Mutating an antibody Fv against HesB

The target is the Fe-S cluster assembly protein HesB from Nocardioides, or possibly one domain of it.

Target sequence: MLTMTENARDILRKIPDQPDQPAGAGLRIARSRGSRSTFTTALADAPRRGDEIVDHDGARVFLGPVAARRFTDARLDARTDVVGRIQFVVKHGS

Starting Fv, numbered sequentially along each chain: VH: EVQLVQSGAELKKPGESLKISCKASGYDFDLYTIVWVRQMPGEGLEWMGSINPAESITRYSLSFEGRVTFSVDKSTTTAYLQWSSLKVSDSAIYYCAREPAIPSPENKFQPWGQGTLVTVSS VL: DIVMTQSPSSLSASVGDRVTITCRASQSISSFLNWYQQKPGKAPKVLIYAASSLQSGIPSRFSGSGSGSHFTLTISSLQPEDFATYYCQEYYSLYPSTFGQGTKVEIK

This is the structural model for those sequences.
């Protein structure tokens, strides 16, 4: 099961509470189009058909089929990159 | 309601300092960056740079690096644009706008502040 | 750096005309392109995002199309409130995000 750090969970819980976000919004993790080994993380209005949903007290992650298999024992964290974007990273073993 | 409200118009002389504000309300300030955009009289929109409020990480266009400073006050959810020494060529309308800090296929600048007119003349 | 070039820089049109504005990117930007409208003395507002998605509250006479490096904004039947300046914006590059130079739509 995908787990979340406190930082990731705290950020993701706020997303559906934003006035211009749908109540079902969350973070989608899926294989990048045109790539065999890279995954994208991006906000999504709702899960797509076939996504696995991970919900920790309102912090929602939608895993595409490949991501769901790949990240079964992983931990999701959030970091701010050098240009000020909030990036979500998936790690194994902490 | 999600809003960005900017401080009022400024009349300044060359060499003076200036700090203008952009007050954000109606959303979680830490989930979005604040972007600054310049519009010189009769001209188009020019991206100046951005600031992430959560960690005060700034990004400046090459044209503005070293010429302006961005800052935030998280307790008042207010962003600032600051000059240490104004030039006549700084006369323009300055907009703040909100951009998602989390990557999104629907990234856009929304909302915009109403703009702050800065006039620098001798 | 990505250069965004709009054409035309200005045009004159009558109420009811079909208006087309183009925006070209110096490299492929997929569909990461927005269109903004700005009226004199007002802040810009988003019309179209992700190249073709209509922003909530924007009339359906506005539409966007294109991908890669060539994009169009179309107003199917120009209305009096549509006389404004229109900007494209790319958000593909990490730094800087760039606007086109604008297209002013004036009454004929």
């Amino acid at each position: 099961m995908l787990t979340m750090t406190e930082n990731a969970r705290d950020i993701l819980r706020k997303i559906p509470d934003q006035p211009d976000q749908p109540a079902g919004a969350g973070l989608r993790i899926a294989r990048s189009r045109g790539s065999r080994s890279t995954f994208t993380t991006a906000l999504a209005d709702a899960p797509r058909r076939g996504d696995e949903i991970v919900d920790h007290d309102g912090a929602r992650v939608f895993l595409g089929p490949v991501a769901a298999r790949r990240f079964t024992d992983a931990r999701l964290d959030a970091r701010t990159d050098v240009v000020g974007r909030i990036q979500f990273v998936v790690k194994h073993g902490s | 309601e999600v809003q960005l409200v900017q401080s009022g118009a400024e009349l300044k002389k060359p060499g003076e300092s200036l700090k203008i504000s952009c007050k954000a309300s109606g959303y979680d300030f830490d989930l979005y960056t604040i972007v600054w955009v310049r519009q010189m009289p009769g001209e188009g929109l020019e991206w100046m740079g951005s600031i992430n409020p959560a960690e005060s990480i700034t990004r400046y266009s090459l044209s503005f690096e070293g010429r302006v400073t961005f800052s935030v006050d998280k307790s008042t959810t207010t962003a600032y644009l600051q000059w240490s020494s104004l030039k006549v060529s700084d006369s323009a309308i300055y907009y703040c706008a909100r951009e998602p800090a989390i990557p999104s296929p629907e990234n856009k600048f929304q909302p915009w502040g109403q703009g702050t007119l800065v006039t620098v003349s001798s | 750096d990505i250069v965004m070039t709009q054409s035309p820089s200005s045009l004159s049109a009558s109420v009811g005309d079909r208006v087309t504005i183009t925006c070209r990117a110096s490299q492929s930007i997929s569909s990461f392109l927005n269109w903004y409208q700005q009226k004199p003395g007002k802040a810009p507002k988003v019309l179209i995002y992700a190249a073709s998605s209509l922003q909530s509250g924007i009339p359906s006479r506005f539409s966007g199309s294109g991908s890669g490096s060539h994009f169009t904004l179309t107003i199917s039947s120009l209305q009096p409130e549509d006389f404004a300046t229109y900007y494209c914006q790319e958000y593909y590059s990490l730094y800087p995000s760039t606007f086109g130079q604008g297209t002013k739509v004036e009454i004929k």

All structures and changes in binding described here are computed predictions that have not been checked by measurement.

1. Q: What does VH T33L, in CDR-H1, do to the starting design?
A: The mutant is a better predicted binder and becomes the working design. Threonine only grazed target G84, whereas leucine rests against target R85. VH E55 also gains a hydrogen bond to target T80, and VH P100 a backbone hydrogen bond to target R85. The longer, nonpolar side chain probably helps seat the antibody along this strand.

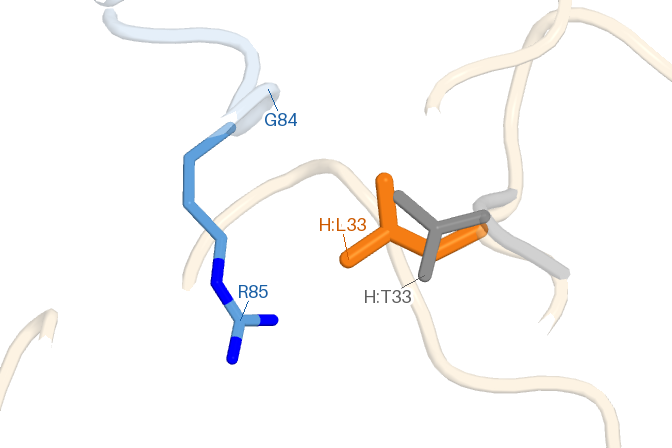
VH T33L near target G84 and R85, with the old side chain gray, the new one orange and target residues blue. Throughout, dashed lines are the polar contacts of just the one model drawn; the discussion ignores those that don't recur across predictions.

2. Q: What follows from VH I57V in CDR-H2 with VH P103K in CDR-H3?
A: Predicted binding is about the same, so the working design stands. Valine keeps isoleucine's contacts with target T80 and G84, and lysine keeps proline's backbone hydrogen bond with target L43. Valine has the same branching near the backbone as isoleucine, and a main-chain bond need not depend on one particular side chain.

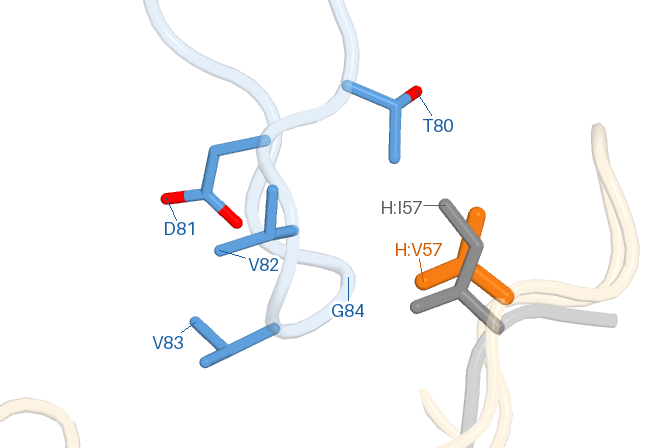
VH I57V beside target T80 through G84.

3. Q: How does VL S30L, in CDR-L1, fare?
A: It is a comparable predicted binder and is not kept. Neither residue makes lasting contact with the target, so the added hydrophobic surface apparently has nothing to cover.

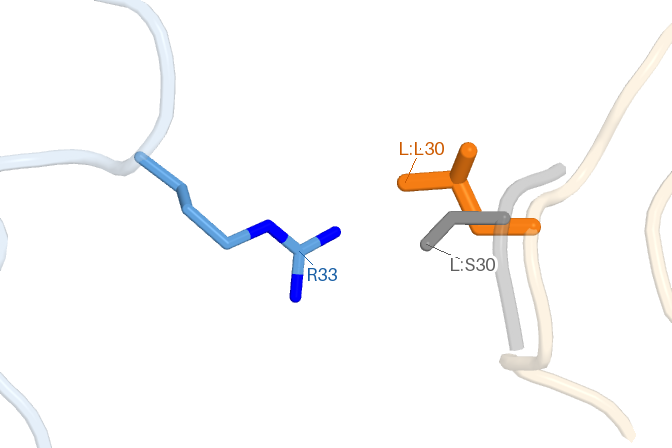
VL S30L shown with target R33.

4. Q: What is the effect of VH Y27N in CDR-H1?
A: A poorer predicted binder results and is set aside. Tyrosine brushed target Q18 and P19, while asparagine hydrogen-bonds to the backbone of target D17. VH D30 gains a salt bridge with target K14, and VH L31 and L33 gain packing, but VH D28 loses its backbone hydrogen bond to target Q18. The aromatic ring may matter mainly by holding the loop in shape.

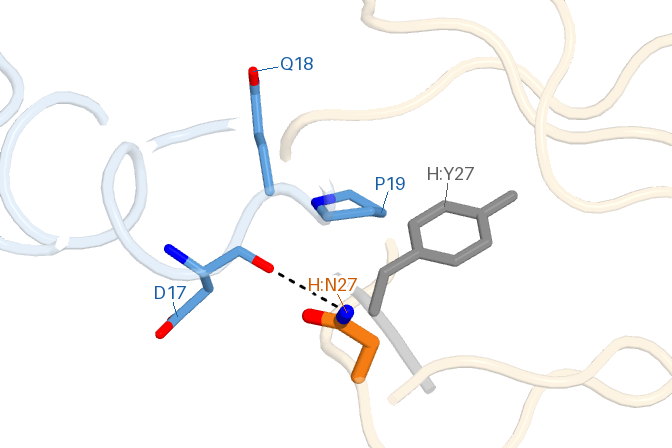
VH Y27N near target D17, Q18 and P19.

5. Q: What happens with VL L94R in CDR-L3?
A: The mutant is neither a better nor a poorer predicted binder, and leucine stays. Arginine replaces glancing contacts with target D81 and V83 by a salt bridge to D81. Such a pair may only repay the cost of taking both charges out of water.

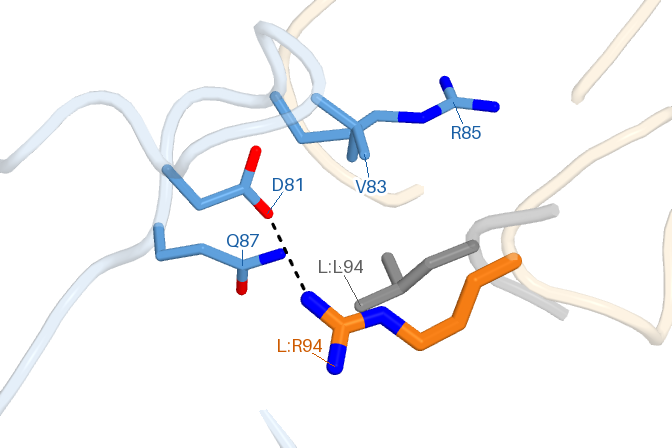
VL L94R with target D81, V83, R85 and Q87.

6. Q: What does VH R59A, in CDR-H2, do?
A: Predicted binding hardly moves, and the mutation is not adopted. Alanine lies against target V83 as arginine did, which suggests that this contact needs neither length nor charge.

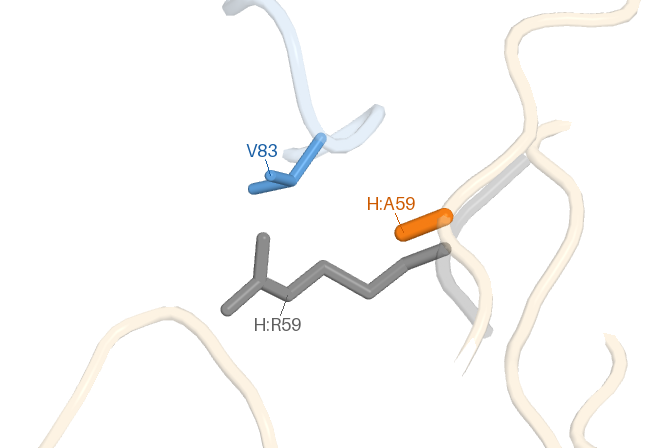
VH R59A next to target V83.

7. Q: How does VH D28E combined with VH R59H compare?
A: This is an equivalent predicted binder, leaving the working design unchanged. Glutamate retains aspartate's packing and salt bridge with target K14, along with the backbone hydrogen bond to target Q18. Histidine still meets target V83. Either acid seems able to reach the lysine, and VH 59 again looks tolerant.

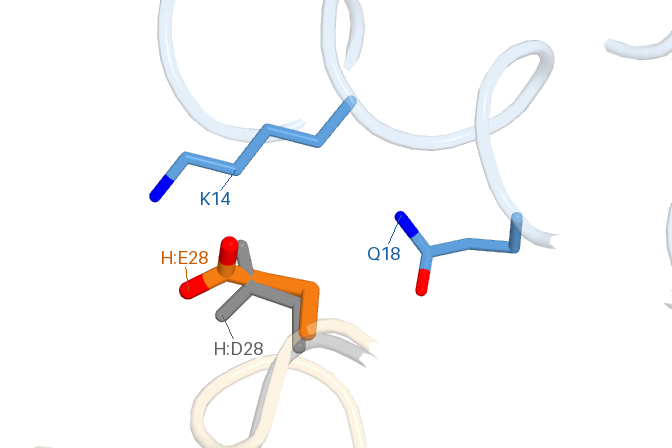
VH D28E with target K14 and Q18.

8. Q: What comes of VH Y32H, E55K and R98N, one in each VH CDR?
A: Together they give a poorer predicted binder, which is dropped. Tyrosine skimmed target Q18, D20 and Q21, but histidine skims only Q18. Lysine still touches target T80 without glutamate's hydrogen bond, and asparagine gives up arginine's salt bridge with target D20. VH L33 also leaves target R85, while VH Y27 settles against target P19. The lost polar pairings are plausible causes, though no mutation is tested alone.

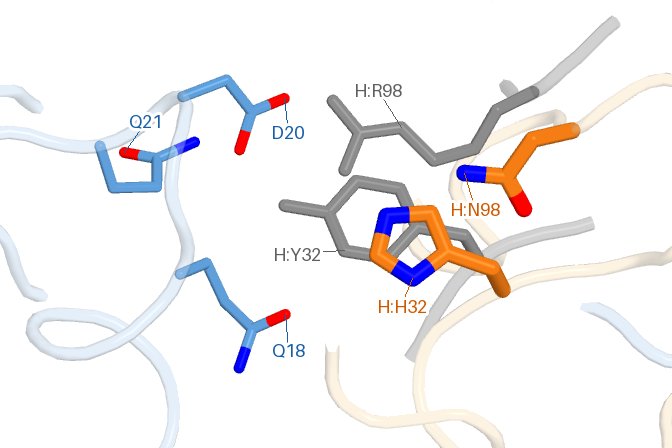
VH Y32H and R98N near target Q18, D20 and Q21.

9. Q: What do VH S104T and E106N do in CDR-H3?
A: They make a better predicted binder, which takes over as the working design. Serine barely reached target A42 and L43, whereas threonine, with its extra methyl group, sits against L43. Glutamate placed a negative charge close to target D45, and neutral asparagine only grazes it. Closer packing and relief of repulsion could both contribute.

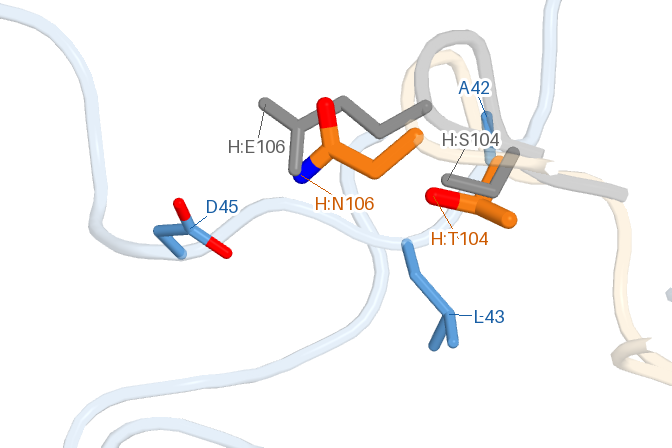
VH S104T and E106N beside target A42, L43 and D45.

10. Q: What is the result of VH N106K and N107Y with VL Y95L?
A: The mutant is a better predicted binder, and all three mutations are carried forward. Lysine forms a salt bridge with target D45, and tyrosine at VH 107 brushes target R85 as asparagine did. In CDR-L3, leucine gives up tyrosine's contact with target V83. VH P103 gains packing with target A42, while VH Y32, P100 and I102 lose interactions with target Q18, R85 and I15, respectively. The new charge pair is the likeliest benefit, but it is not isolated.

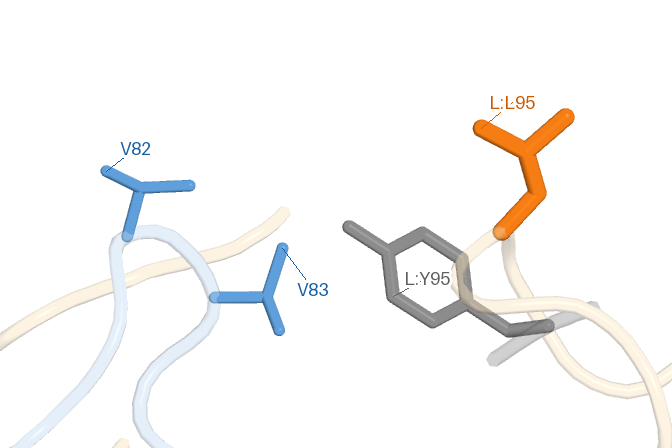
VL Y95L near target V82 and V83.

11. Q: How do VH Y27L, I57N and K106V fare together?
A: This much poorer predicted binder is discarded. Leucine and valine make no lasting target contact, so the salt bridge with target D45 disappears. Isoleucine covered target T80, V83 and G84, but polar asparagine keeps only G84. VH I102 loses target F88. VH D28 loses its bonds to target K14 and Q18 as VH D30 takes over K14. A similar shift followed Y27N, again suggesting that tyrosine positions CDR-H1.

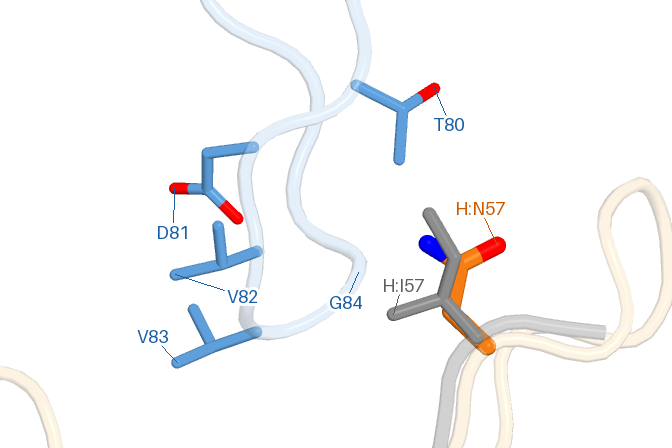
VH I57N beside target T80 through G84.

12. Q: What about VH Y32R, I57P and Y107N?
A: The combination is a far poorer predicted binder and is not retained. Arginine turns tyrosine's light contacts into a salt bridge with target D20, and VH Y27 and I102 gain packing with target P19 and I15. However, proline only skims the target T80 to G84 turn, and asparagine loses tyrosine's faint contact with target R85. Lost packing at VH 57, or proline's constraint on the backbone, may outweigh the gains.

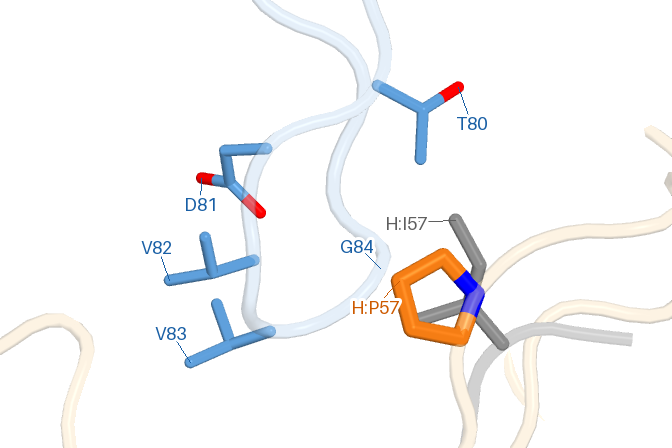
VH I57P beside target T80 through G84.

13. Q: What do VH I57L, R98Q and A101H produce?
A: They produce a much poorer predicted binder, so the working design holds. In CDR-H3, histidine keeps alanine's packing and backbone bond with target I86, adding contact with target R85 and a hydrogen bond to the target G84 backbone. Glutamine loses the salt bridge with target D20, although VH Y32 now hydrogen-bonds there. Leucine only grazes target T80 and G84, hinting that shape matters at VH 57 as well as hydrophobicity. The individual effects cannot be separated.

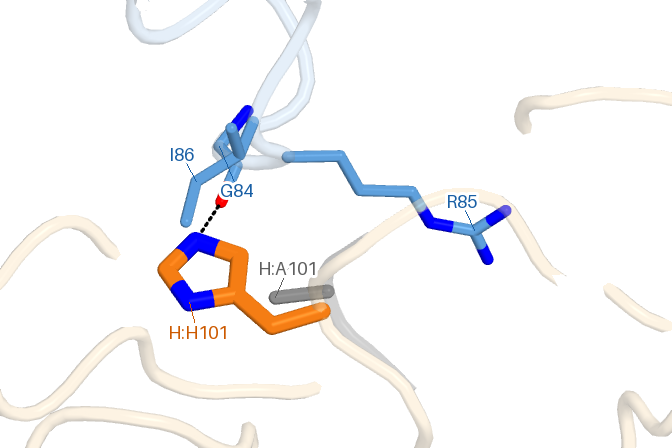
VH A101H with target G84, R85 and I86.

14. Q: What follows from VH I57A, P103N and T104P?
A: The outcome is a far poorer predicted binder, also left behind. Alanine loses isoleucine's hold on the target. Asparagine loses proline's contact with target A42 and backbone bond with target L43, merely brushing target T41, I86 and Q87. The new proline at VH 104 only grazes A42 and L43. Since lysine at VH 103 preserved the backbone bond, losing the original proline seems an insufficient explanation, and the new one may distort the loop.

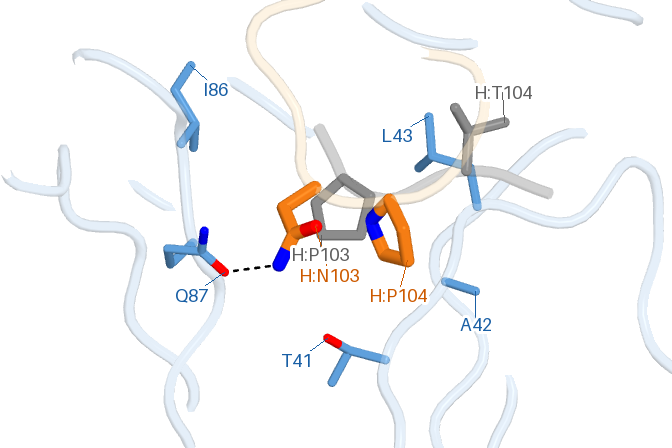
VH P103N and T104P among target T41, A42, L43, I86 and Q87.

15. Q: What is the effect of VH G26D in CDR-H1 with VH I102W in CDR-H3?
A: The pair gives a poorer predicted binder and is not adopted. Aspartate grazes target P19 just as glycine did. Tryptophan keeps target L43 but trades I86 and F88 for I15 and Q21, while VH Y32, L33 and P103 gain contact with target Q18, R85 and F88. The large ring may fit this hydrophobic patch less well, though replacing a flexible glycine could also carry a cost.

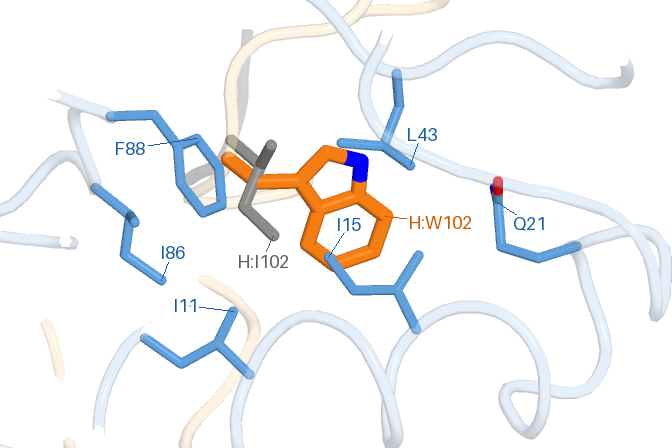
VH I102W among target I11, I15, Q21, L43, I86 and F88.

The best design overall is mutant 10, carrying VH T33L, S104T, E106K and N107Y with VL Y95L. It is a far better predicted binder than the starting design, and its interface is modelled with confidence.

Final sequence: VH: EVQLVQSGAELKKPGESLKISCKASGYDFDLYLIVWVRQMPGEGLEWMGSINPAESITRYSLSFEGRVTFSVDKSTTTAYLQWSSLKVSDSAIYYCAREPAIPTPKYKFQPWGQGTLVTVSS VL: DIVMTQSPSSLSASVGDRVTITCRASQSISSFLNWYQQKPGKAPKVLIYAASSLQSGIPSRFSGSGSGSHFTLTISSLQPEDFATYYCQEYYSLLPSTFGQGTKVEIK

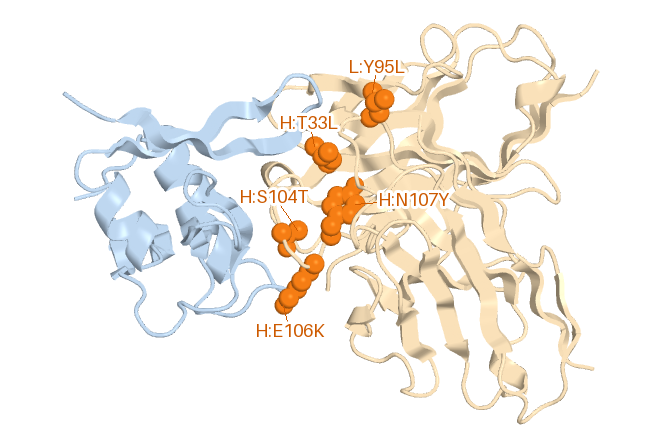
The final complex, with the target pale blue, the binder pale orange and side chains that differ from the start as orange spheres.

The predictions favor an interface carried by VH. In CDR-H3, A101 and P103 make backbone bonds with target I86 and L43, I102 fits against target L43, I86 and F88, and T104 adds packing with L43. Around this core, they favor complementary charges: an acid at VH 28 for target K14, R98 for target D20, E99 for target R85 and K106 for target D45. They also favor leucine at VH 33, tyrosine at VH 27, glutamate at VH 55 for target T80, and isoleucine or valine at VH 57 against target T80 and G84.

VH 59, VL 30 and VL 94 tolerate the replacements tried without predicted gain. The predictions argue against an acid facing target D45, removing the VH Y27 ring or R98 charge, other shapes at VH 57, tryptophan at VH 102 and proline at VH 104, though most of these cautions rest on combined mutations.